# Reshaping a nanobody interface against a PqqD family protein

The target, a PqqD family protein from Victivallales (possibly a single domain of it), poses a problem of mixed chemistry. The site combines greasy helical side chains, exposed strand backbone and scattered charges. A binder has to cover the nonpolar surface without burying polar groups that lack a partner.

Target sequence: MTRAGFSAIYRDEKEIGAILFNAETGESYGLNPVAKAIWEGASAGVGREGIFEMLRQRFAGVPESARNDIDELINMLLNKGFLQNVPENNGGI

Starting nanobody: QVQLQESGGGLVEAGGSLRLSCLGSGLFFIPLLMGWFRQAPGKEREFVASISRRDGSTNYADSVKGRFTISRDNAKNTVYLQMSSLKPEDTAVYYCAGRYSSSPDVWGQGTQVTVSS

The two are predicted to dock like this:
Amino acid sequence: MTRAGFSAIYRDEKEIGAILFNAETGESYGLNPVAKAIWEGASAGVGREGIFEMLRQRFAGVPESARNDIDELINMLLNKGFLQNVPENNGGI
Amino acid sequence: QVQLQESGGGLVEAGGSLRLSCLGSGLFFIPLLMGWFRQAPGKEREFVASISRRDGSTNYADSVKGRFTISRDNAKNTVYLQMSSLKPEDTAVYYCAGRYSSSPDVWGQGTQVTVSS
């Protein structure tokens, strides 16, 4: 499971999306509404399939191929330090 | 991947007006700083105007101040350049550019603006 990276700072911009900022690296990304929803789910520990189902409930026309796109985004966010992996038997460390 | 697509170029008489649009598309990301550059034949590409997503702040090249206005519609992920009081020396290919964090700038394909005397 995943949670927010230790240095990740999130600014909600409502219907237009959000901004993520890494306080250690200084990198920022503007997220569109779909990417915002993915980050919110992943940072709260929701798994990739759960995020896919949440997107299908919130947005129209979410294709099955979105699973690949979710996976790619989560992996990028992990690589950039916006997310971190938490071992399941470790209870959130 | 992000992409930028310009539109709104064309032929216009001196003193006229045009509005350029730049539509950003991307699966997940939008740029935090967007702007316009232009390049006349045989010349270097030069800055025209920019706008920040964070606070809406704008910056303009001296040669266009008072004549051009940059604006942004965040809901449409579109940036506009309203050009007024156009002069023949404004003739150029206009490029939209977007800056993400530490990544290289993203560039559009360009749109031709021709101002006839």

All structures and outcomes here were computed, and none was tested by experiment. Residues are numbered sequentially along each chain, without an antibody numbering scheme. Every mutant was made from the current lead and compared with it, beginning with the starting nanobody.

## 1. L32F/R53E/S102T

Binder Leu32 (CDR1) lay against target Ile19 and Ser28. Arg53 (CDR2) formed a salt bridge with target Glu13 and hydrogen-bonded to the Ile16 backbone, while Ser102 (CDR3) bonded to target Glu27. The mutant was a much poorer predicted binder and could not be placed reliably. A glutamate near target Glu13 may have been repelled, though any of the substitutions could have contributed.

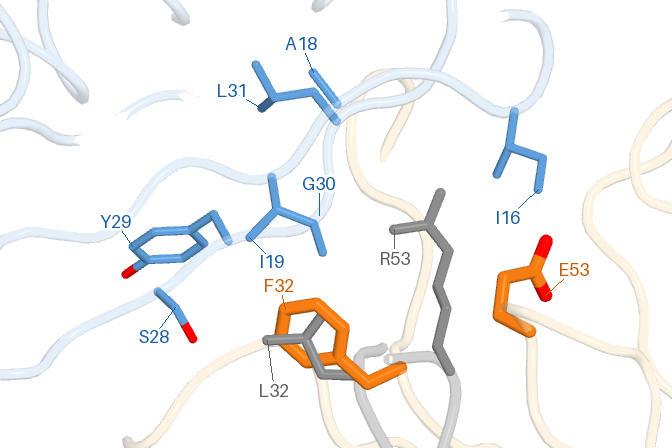
L32F and R53E near target Ile16, Ile19 and Ser28, with old side chains gray, new ones orange and target residues blue. Only one of the repeated predictions is pictured each time, with dashes for its possible hydrogen bonds; the text follows the consensus of the predictions, so the two can differ.

## 2. F29L/S102A

Binder Phe29 (CDR1) nestled among target Tyr29, Leu31, Leu73 and Met76, and Ser102 bonded to target Glu27. The pair was predicted to destabilize the complex, leaving no dependable binding mode. Leucine may cover this broad nonpolar patch less well than a ring, and alanine has no hydroxyl.

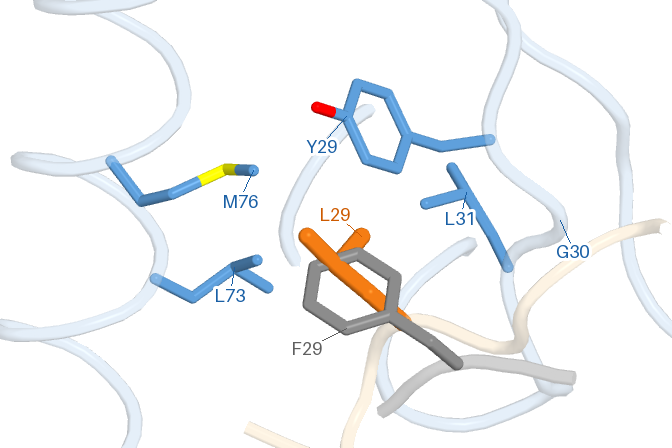
F29L beside target Tyr29, Leu31, Leu73 and Met76.

## 3. L33P/R53L

Binder Leu33 had no consistent target contact, whereas Arg53 engaged target Glu13 and Ile16. The mutant was expected to be a weaker binder. Leu53 merely grazed target Arg11 and Ile19, and binder Ser102 lost its hydrogen bond. Pro33, still clear of the target, may have distorted the end of CDR1.

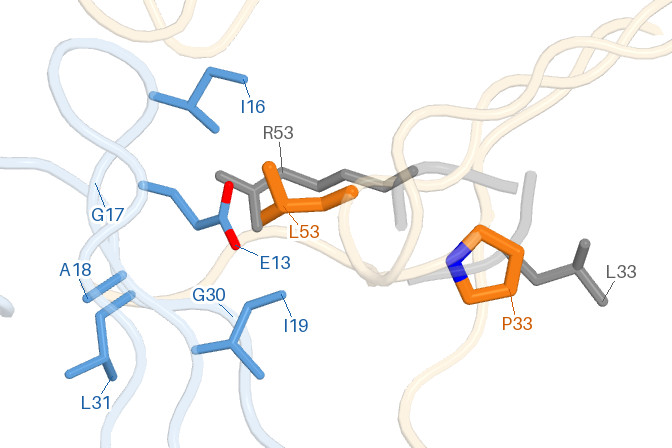
R53L and L33P with target Glu13, Ile16 and Ile19.

## 4. L27P/I30V/S101P

Binder Leu27 rested on target Asp69 and made a backbone hydrogen bond to Asn32. Ile30 paired backbone to backbone with target Gly30, and Ser101 bonded to the target Ser28 backbone. The combination was predicted to be deleterious. Val30 kept its pairing and Pro27 its bond, but the Asp69 contact vanished, and Pro101 traded its hydrogen bond for packing on target Tyr29. The prolines may also have constrained their loops unfavorably.

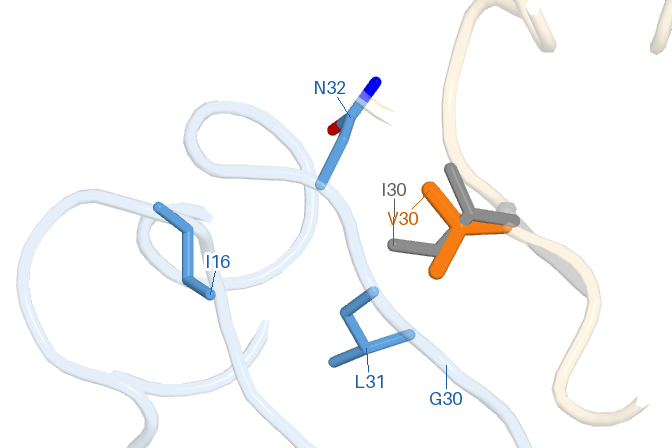
I30V near target Ile16, Gly30, Leu31 and Asn32.

## 5. G26I/F29L/S102N

Binder Gly26 brushed target Asn32, Phe29 covered the nonpolar patch, and Ser102 bonded to target Glu27. This mutant was expected to be a much weaker binder, and its position on the target was uncertain. Besides losing the ring, CDR1 may have needed glycine's backbone freedom.

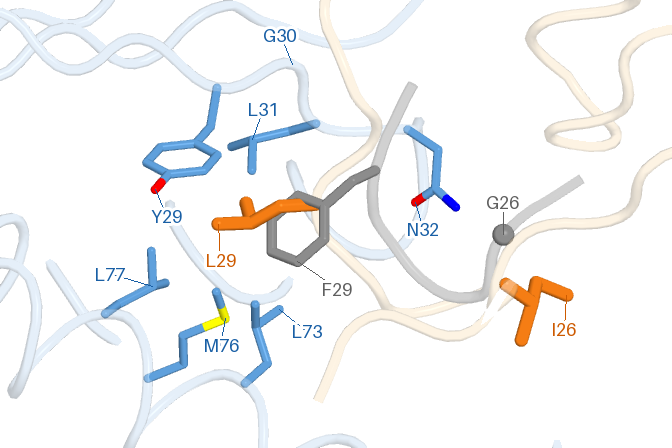
F29L and G26I with target Tyr29, Asn32, Leu73 and Met76.

## 6. F28V/L32P

Binder Phe28 packed against target Ala35, Ile38, Asp69 and Leu73 and paired its backbone with Asn32, while Leu32 covered target Ile19 and Ser28. The substitutions were predicted to destabilize the complex severely, and no trustworthy arrangement emerged. Valine probably underfills the space between the helices, and proline restricts the loop.

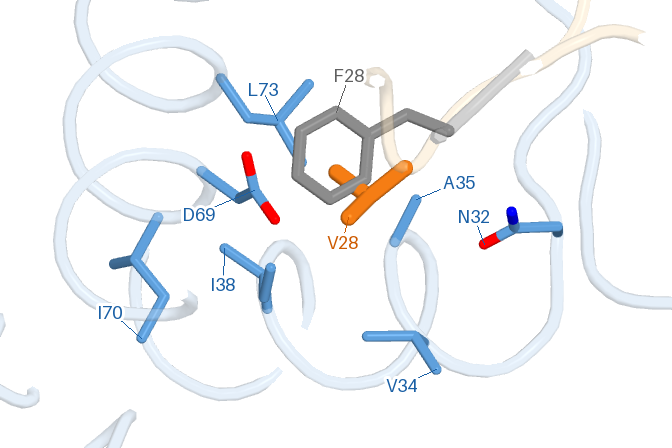
F28V among target Ala35, Ile38, Asp69 and Leu73.

## 7. I30L/S101G/S102R

Binder Ile30 paired with target Gly30, while Ser101 and Ser102 bonded to target Ser28 and Glu27. The result was a far poorer predicted binder with no settled placement. Losing both serine hydroxyls while adding a flexible glycine may have loosened CDR3, but the effects could not be separated.

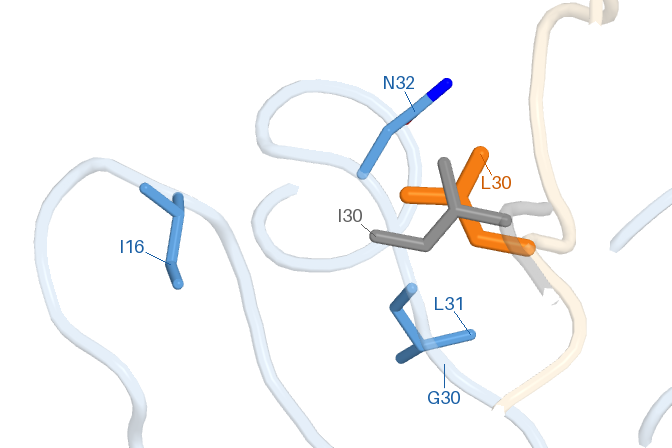
I30L next to target Ile16, Gly30 and Asn32.

## 8. L27A/R54V

Binder Leu27 leaned on target Asp69, and Arg54 (CDR2) skimmed target Arg11 and Ile19. The pair was predicted to be deleterious, and the model gave no clear binding mode. Alanine may be too short to reach Asp69.

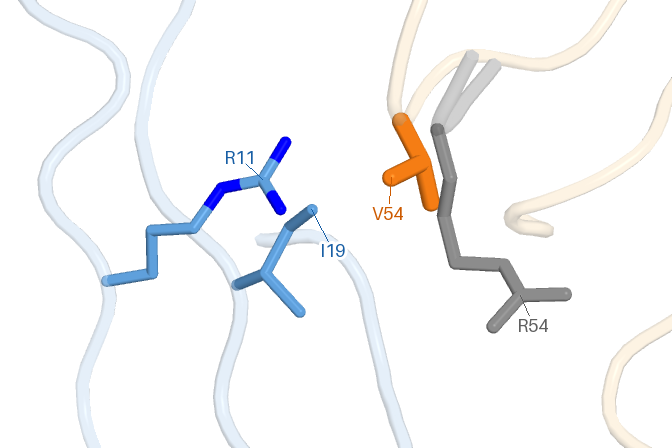
R54V near target Arg11 and Ile19.

## 9. F28L/F29Y

Binder Phe28 and Phe29 covered adjoining hydrophobic surfaces that share target Leu73. The mutant was expected to be a far weaker binder and could not be positioned with confidence. Even conservative substitutions can be costly: leucine gives up a flat ring, and tyrosine may push a hydroxyl into greasy surroundings.

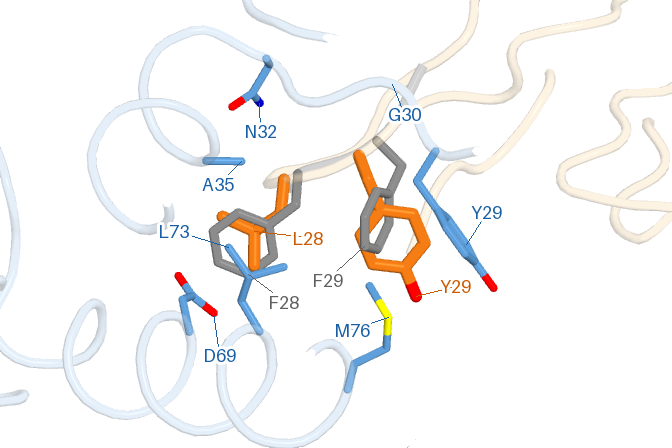
F28L and F29Y with target Tyr29, Ala35, Leu73 and Met76.

## 10. L27P/L32F

Binder Leu27 touched target Asp69, and Leu32 touched target Ile19 and Ser28. The mutant was a poorer predicted binder, without a reliable bound structure. A stiffer backbone and a bulkier side chain may each have disturbed the seating of CDR1.

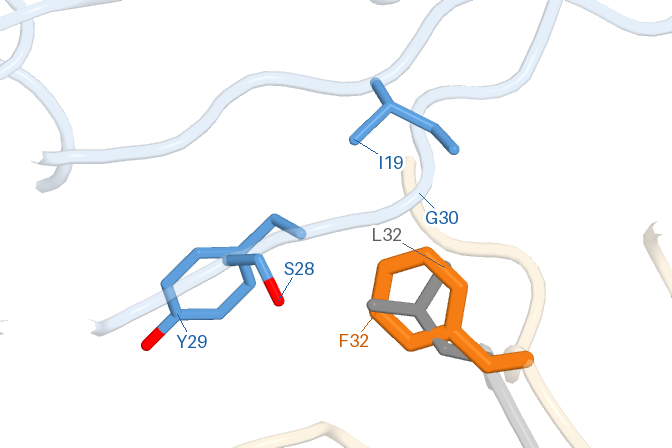
L32F beside target Ile19, Ser28, Tyr29 and Gly30.

## 11. R53I/R54A

Binder Arg53 held the salt bridge to target Glu13 and the bond to Ile16, while Arg54 skimmed target Arg11 and Ile19. The pair was predicted to stabilize the complex, and the mutant became the current lead. Ile53 only brushed target Ile16, and Ala54 lightly met Glu13 and Ile19, so the salt bridge was dispensable here. Shedding positive charge near target Arg11 may have helped. Leucine at 53 had accompanied a setback, but with a different partner substitution.

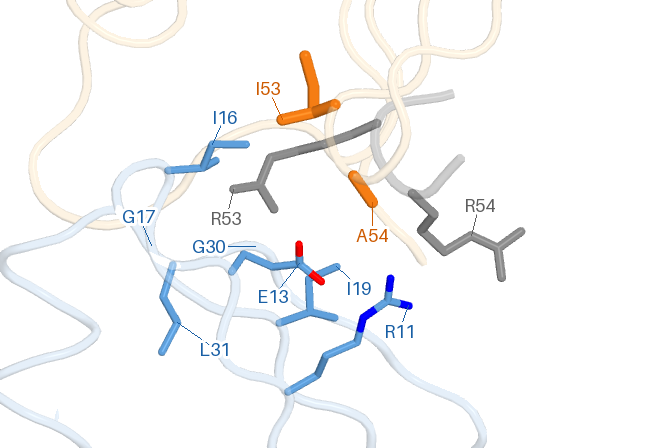
R53I and R54A with target Arg11, Glu13, Ile16 and Ile19.

## 12. L27Y/S102G

Binder Leu27 still rested on target Asp69, while Ser102 now only grazed target Glu27. The mutant was expected to be a weaker binder. Tyr27 kept the old contacts and added a hydrogen bond to Asp69, whereas Gly102 lost touch with the target. An exposed hydrogen bond competes with water and may have gained too little to offset a looser CDR3.

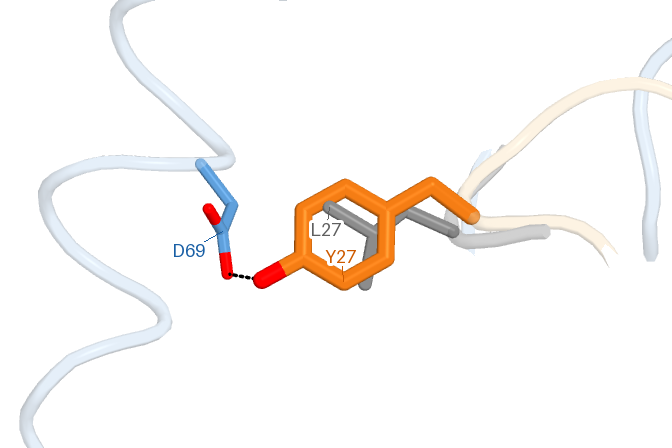
L27Y beside target Asp69.

## 13. S52R/P104S

Neither binder Ser52 (CDR2) nor Pro104 (CDR3) contacted the target consistently. The mutant was a better predicted binder and took over as the current lead. Arg52 and Ser104 also made no lasting contact, so direct interactions did not explain the gain. An effect on loop shape is possible.

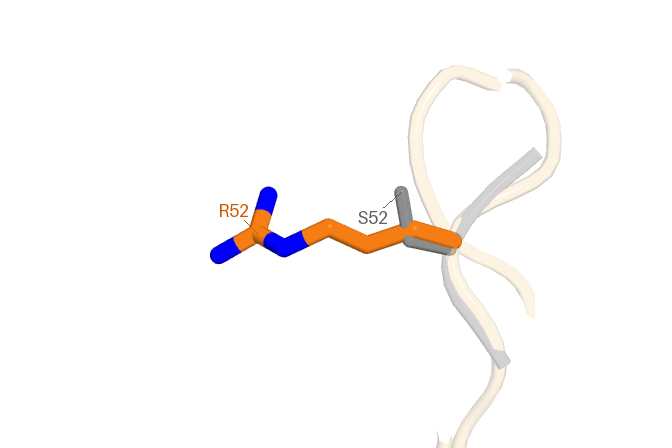
S52R, with no target residue close enough to be drawn.

## 14. S102R/S103G

Binder Ser102 lightly touched target Gly26, Glu27 and Ser28, and Ser103 grazed Glu27. The pair was predicted to be deleterious. Arg102 only skimmed target Thr25 and Glu27, forming no salt bridge, and Gly103 had no persistent contact. The glycine may have made the loop too mobile.

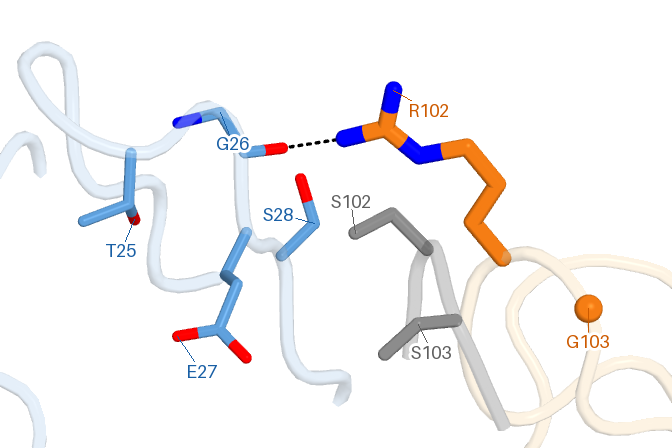
S102R and S103G near target Thr25, Gly26, Glu27 and Ser28.

## 15. I30Y/Y100I

Binder Ile30 paired with target Gly30 and also packed against Ile16, Leu31 and Asn32. Tyr100 (CDR3) brushed target Ser28, Tyr29 and Gly30. The substitutions were predicted to be neutral, and the current lead was retained. Tyr30 preserved the pairing and most of the packing, while Ile100 stayed peripheral. Binder Gly26 and Leu32 gained contacts without a net benefit. Position 30 probably tolerates a ring because its hydrogen bonding uses the backbone.

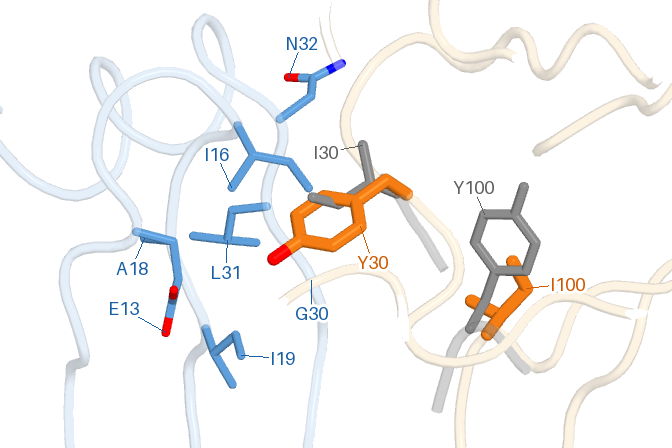
I30Y and Y100I with target Ile16, Gly30, Leu31 and Asn32.

## 16. L32F/S101H

Binder Leu32 covered target Ile19 and Ser28, and Ser101 now lay against target Tyr29. The pair was predicted to destabilize the complex. Yet Phe32 extended its packing to target Tyr29 and Gly30, and His101 hydrogen-bonded to Glu27 and Tyr29. These richer contacts did not account for the decline, although two larger residues could have crowded the strand.

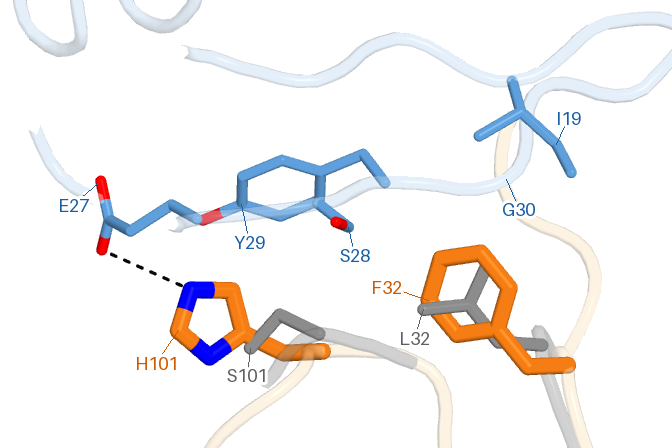
L32F and S101H along target Ile19, Glu27, Ser28 and Tyr29.

## 17. L27M/S102R

Binder Leu27 contacted target Asn32 and Asp69, and Ser102 skimmed target Gly26 through Ser28. The mutant was a poorer predicted binder. Met27 reproduced leucine's contacts, and Arg102 only brushed target Gly26, leaving the cause unclear.

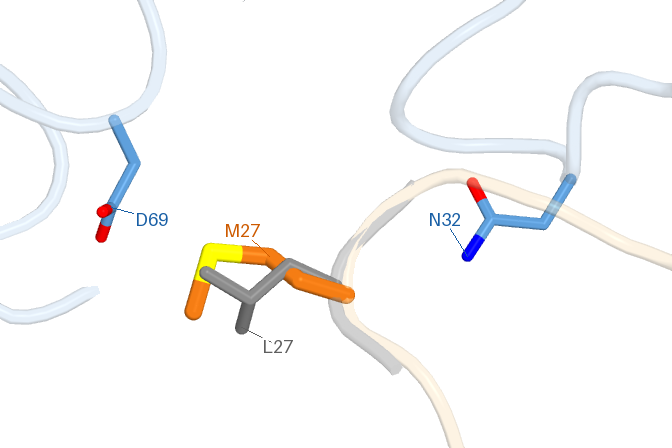
L27M near target Asn32 and Asp69.

## 18. L32T/S101L

Binder Leu32 sat on target Ile19 and Ser28, and Ser101 on target Tyr29. This mutant was expected to be a much weaker binder. Leu101 kept the Tyr29 contact, but Thr32 lost both partners and merely grazed target Gly30. Short, polar threonine probably left Ile19 poorly covered.

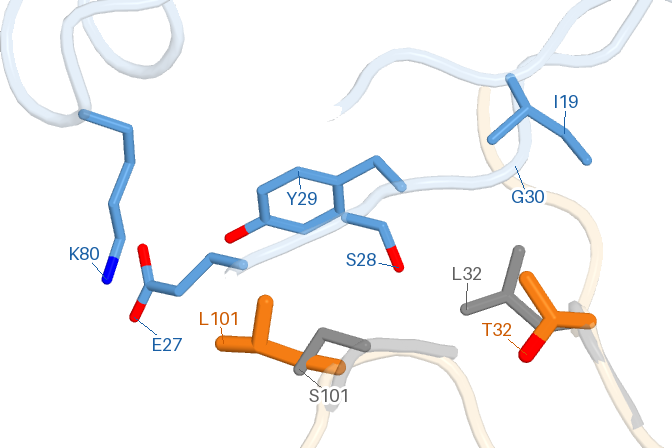
L32T and S101L with target Ile19, Ser28, Tyr29 and Gly30.

## 19. L33V/Y100M/S102R

Binder Leu33 had no regular target contact, while Tyr100 and Ser102 lightly touched the target stretch from Gly26 to Gly30. The combination was predicted to be beneficial and became the current lead. Val33 stayed off the target, Met100 grazed target Ser28, and Arg102 hydrogen-bonded to the target Gly26 backbone. Elsewhere, binder Gly26 bonded to target Asn32, Ile53 packed on Ile19 and Asn74 on Glu15, while Ser101 left Tyr29. Since S102R had appeared in three unsuccessful mutants, the gain probably depended on the accompanying substitutions.

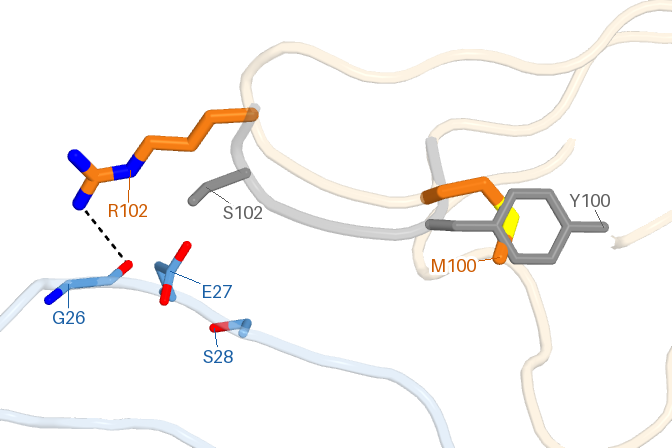
S102R and Y100M near target Gly26, Glu27 and Ser28.

## What the target wants from a binder

The best design carried L33V/S52R/R53I/R54A/Y100M/S102R/P104S. It was a far better predicted binder than the starting nanobody, with a moderately confident interface.

Final nanobody: QVQLQESGGGLVEAGGSLRLSCLGSGLFFIPLVMGWFRQAPGKEREFVASIRIADGSTNYADSVKGRFTISRDNAKNTVYLQMSSLKPEDTAVYYCAGRMSRSSDVWGQGTQVTVSS

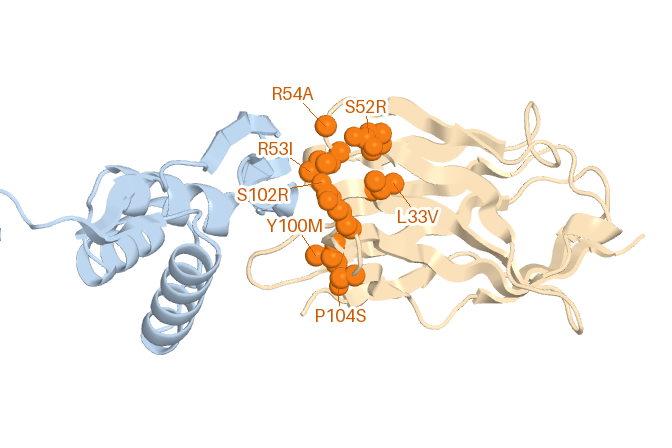
The final complex, with the target pale blue, the binder pale orange and side chains that differ from the start as orange spheres.

The predictions favor an intact CDR1 core. Binder Phe28 and Phe29 supply nonpolar rings for the surface around target Leu73, and Leu32 offers a medium-sized hydrophobe to target Ile19. Leu27 rests on target Asp69, and no mutant replacing it improved. The binder backbone from 26 to 30 supplies hydrogen bonds to target Asn32 and Gly30, with room for isoleucine or tyrosine at 30.

Around that core, the models favor isoleucine at 53, against target Ile16 and Ile19, together with a small alanine at 54, whose backbone bonds to target Arg11. Framework Asn74 packs on target Glu15 and Ile16. In CDR3, serine at 101 was never bettered, and arginine at 102 suited only one combination.

Every substitution was tested in company, so individual credit remains uncertain. The predictions argue against replacing either phenylalanine, resizing Leu32, putting an acid at 53, or introducing proline into CDR1 or glycine into CDR3. They also caution against valuing a substitution simply because it adds a hydrogen bond.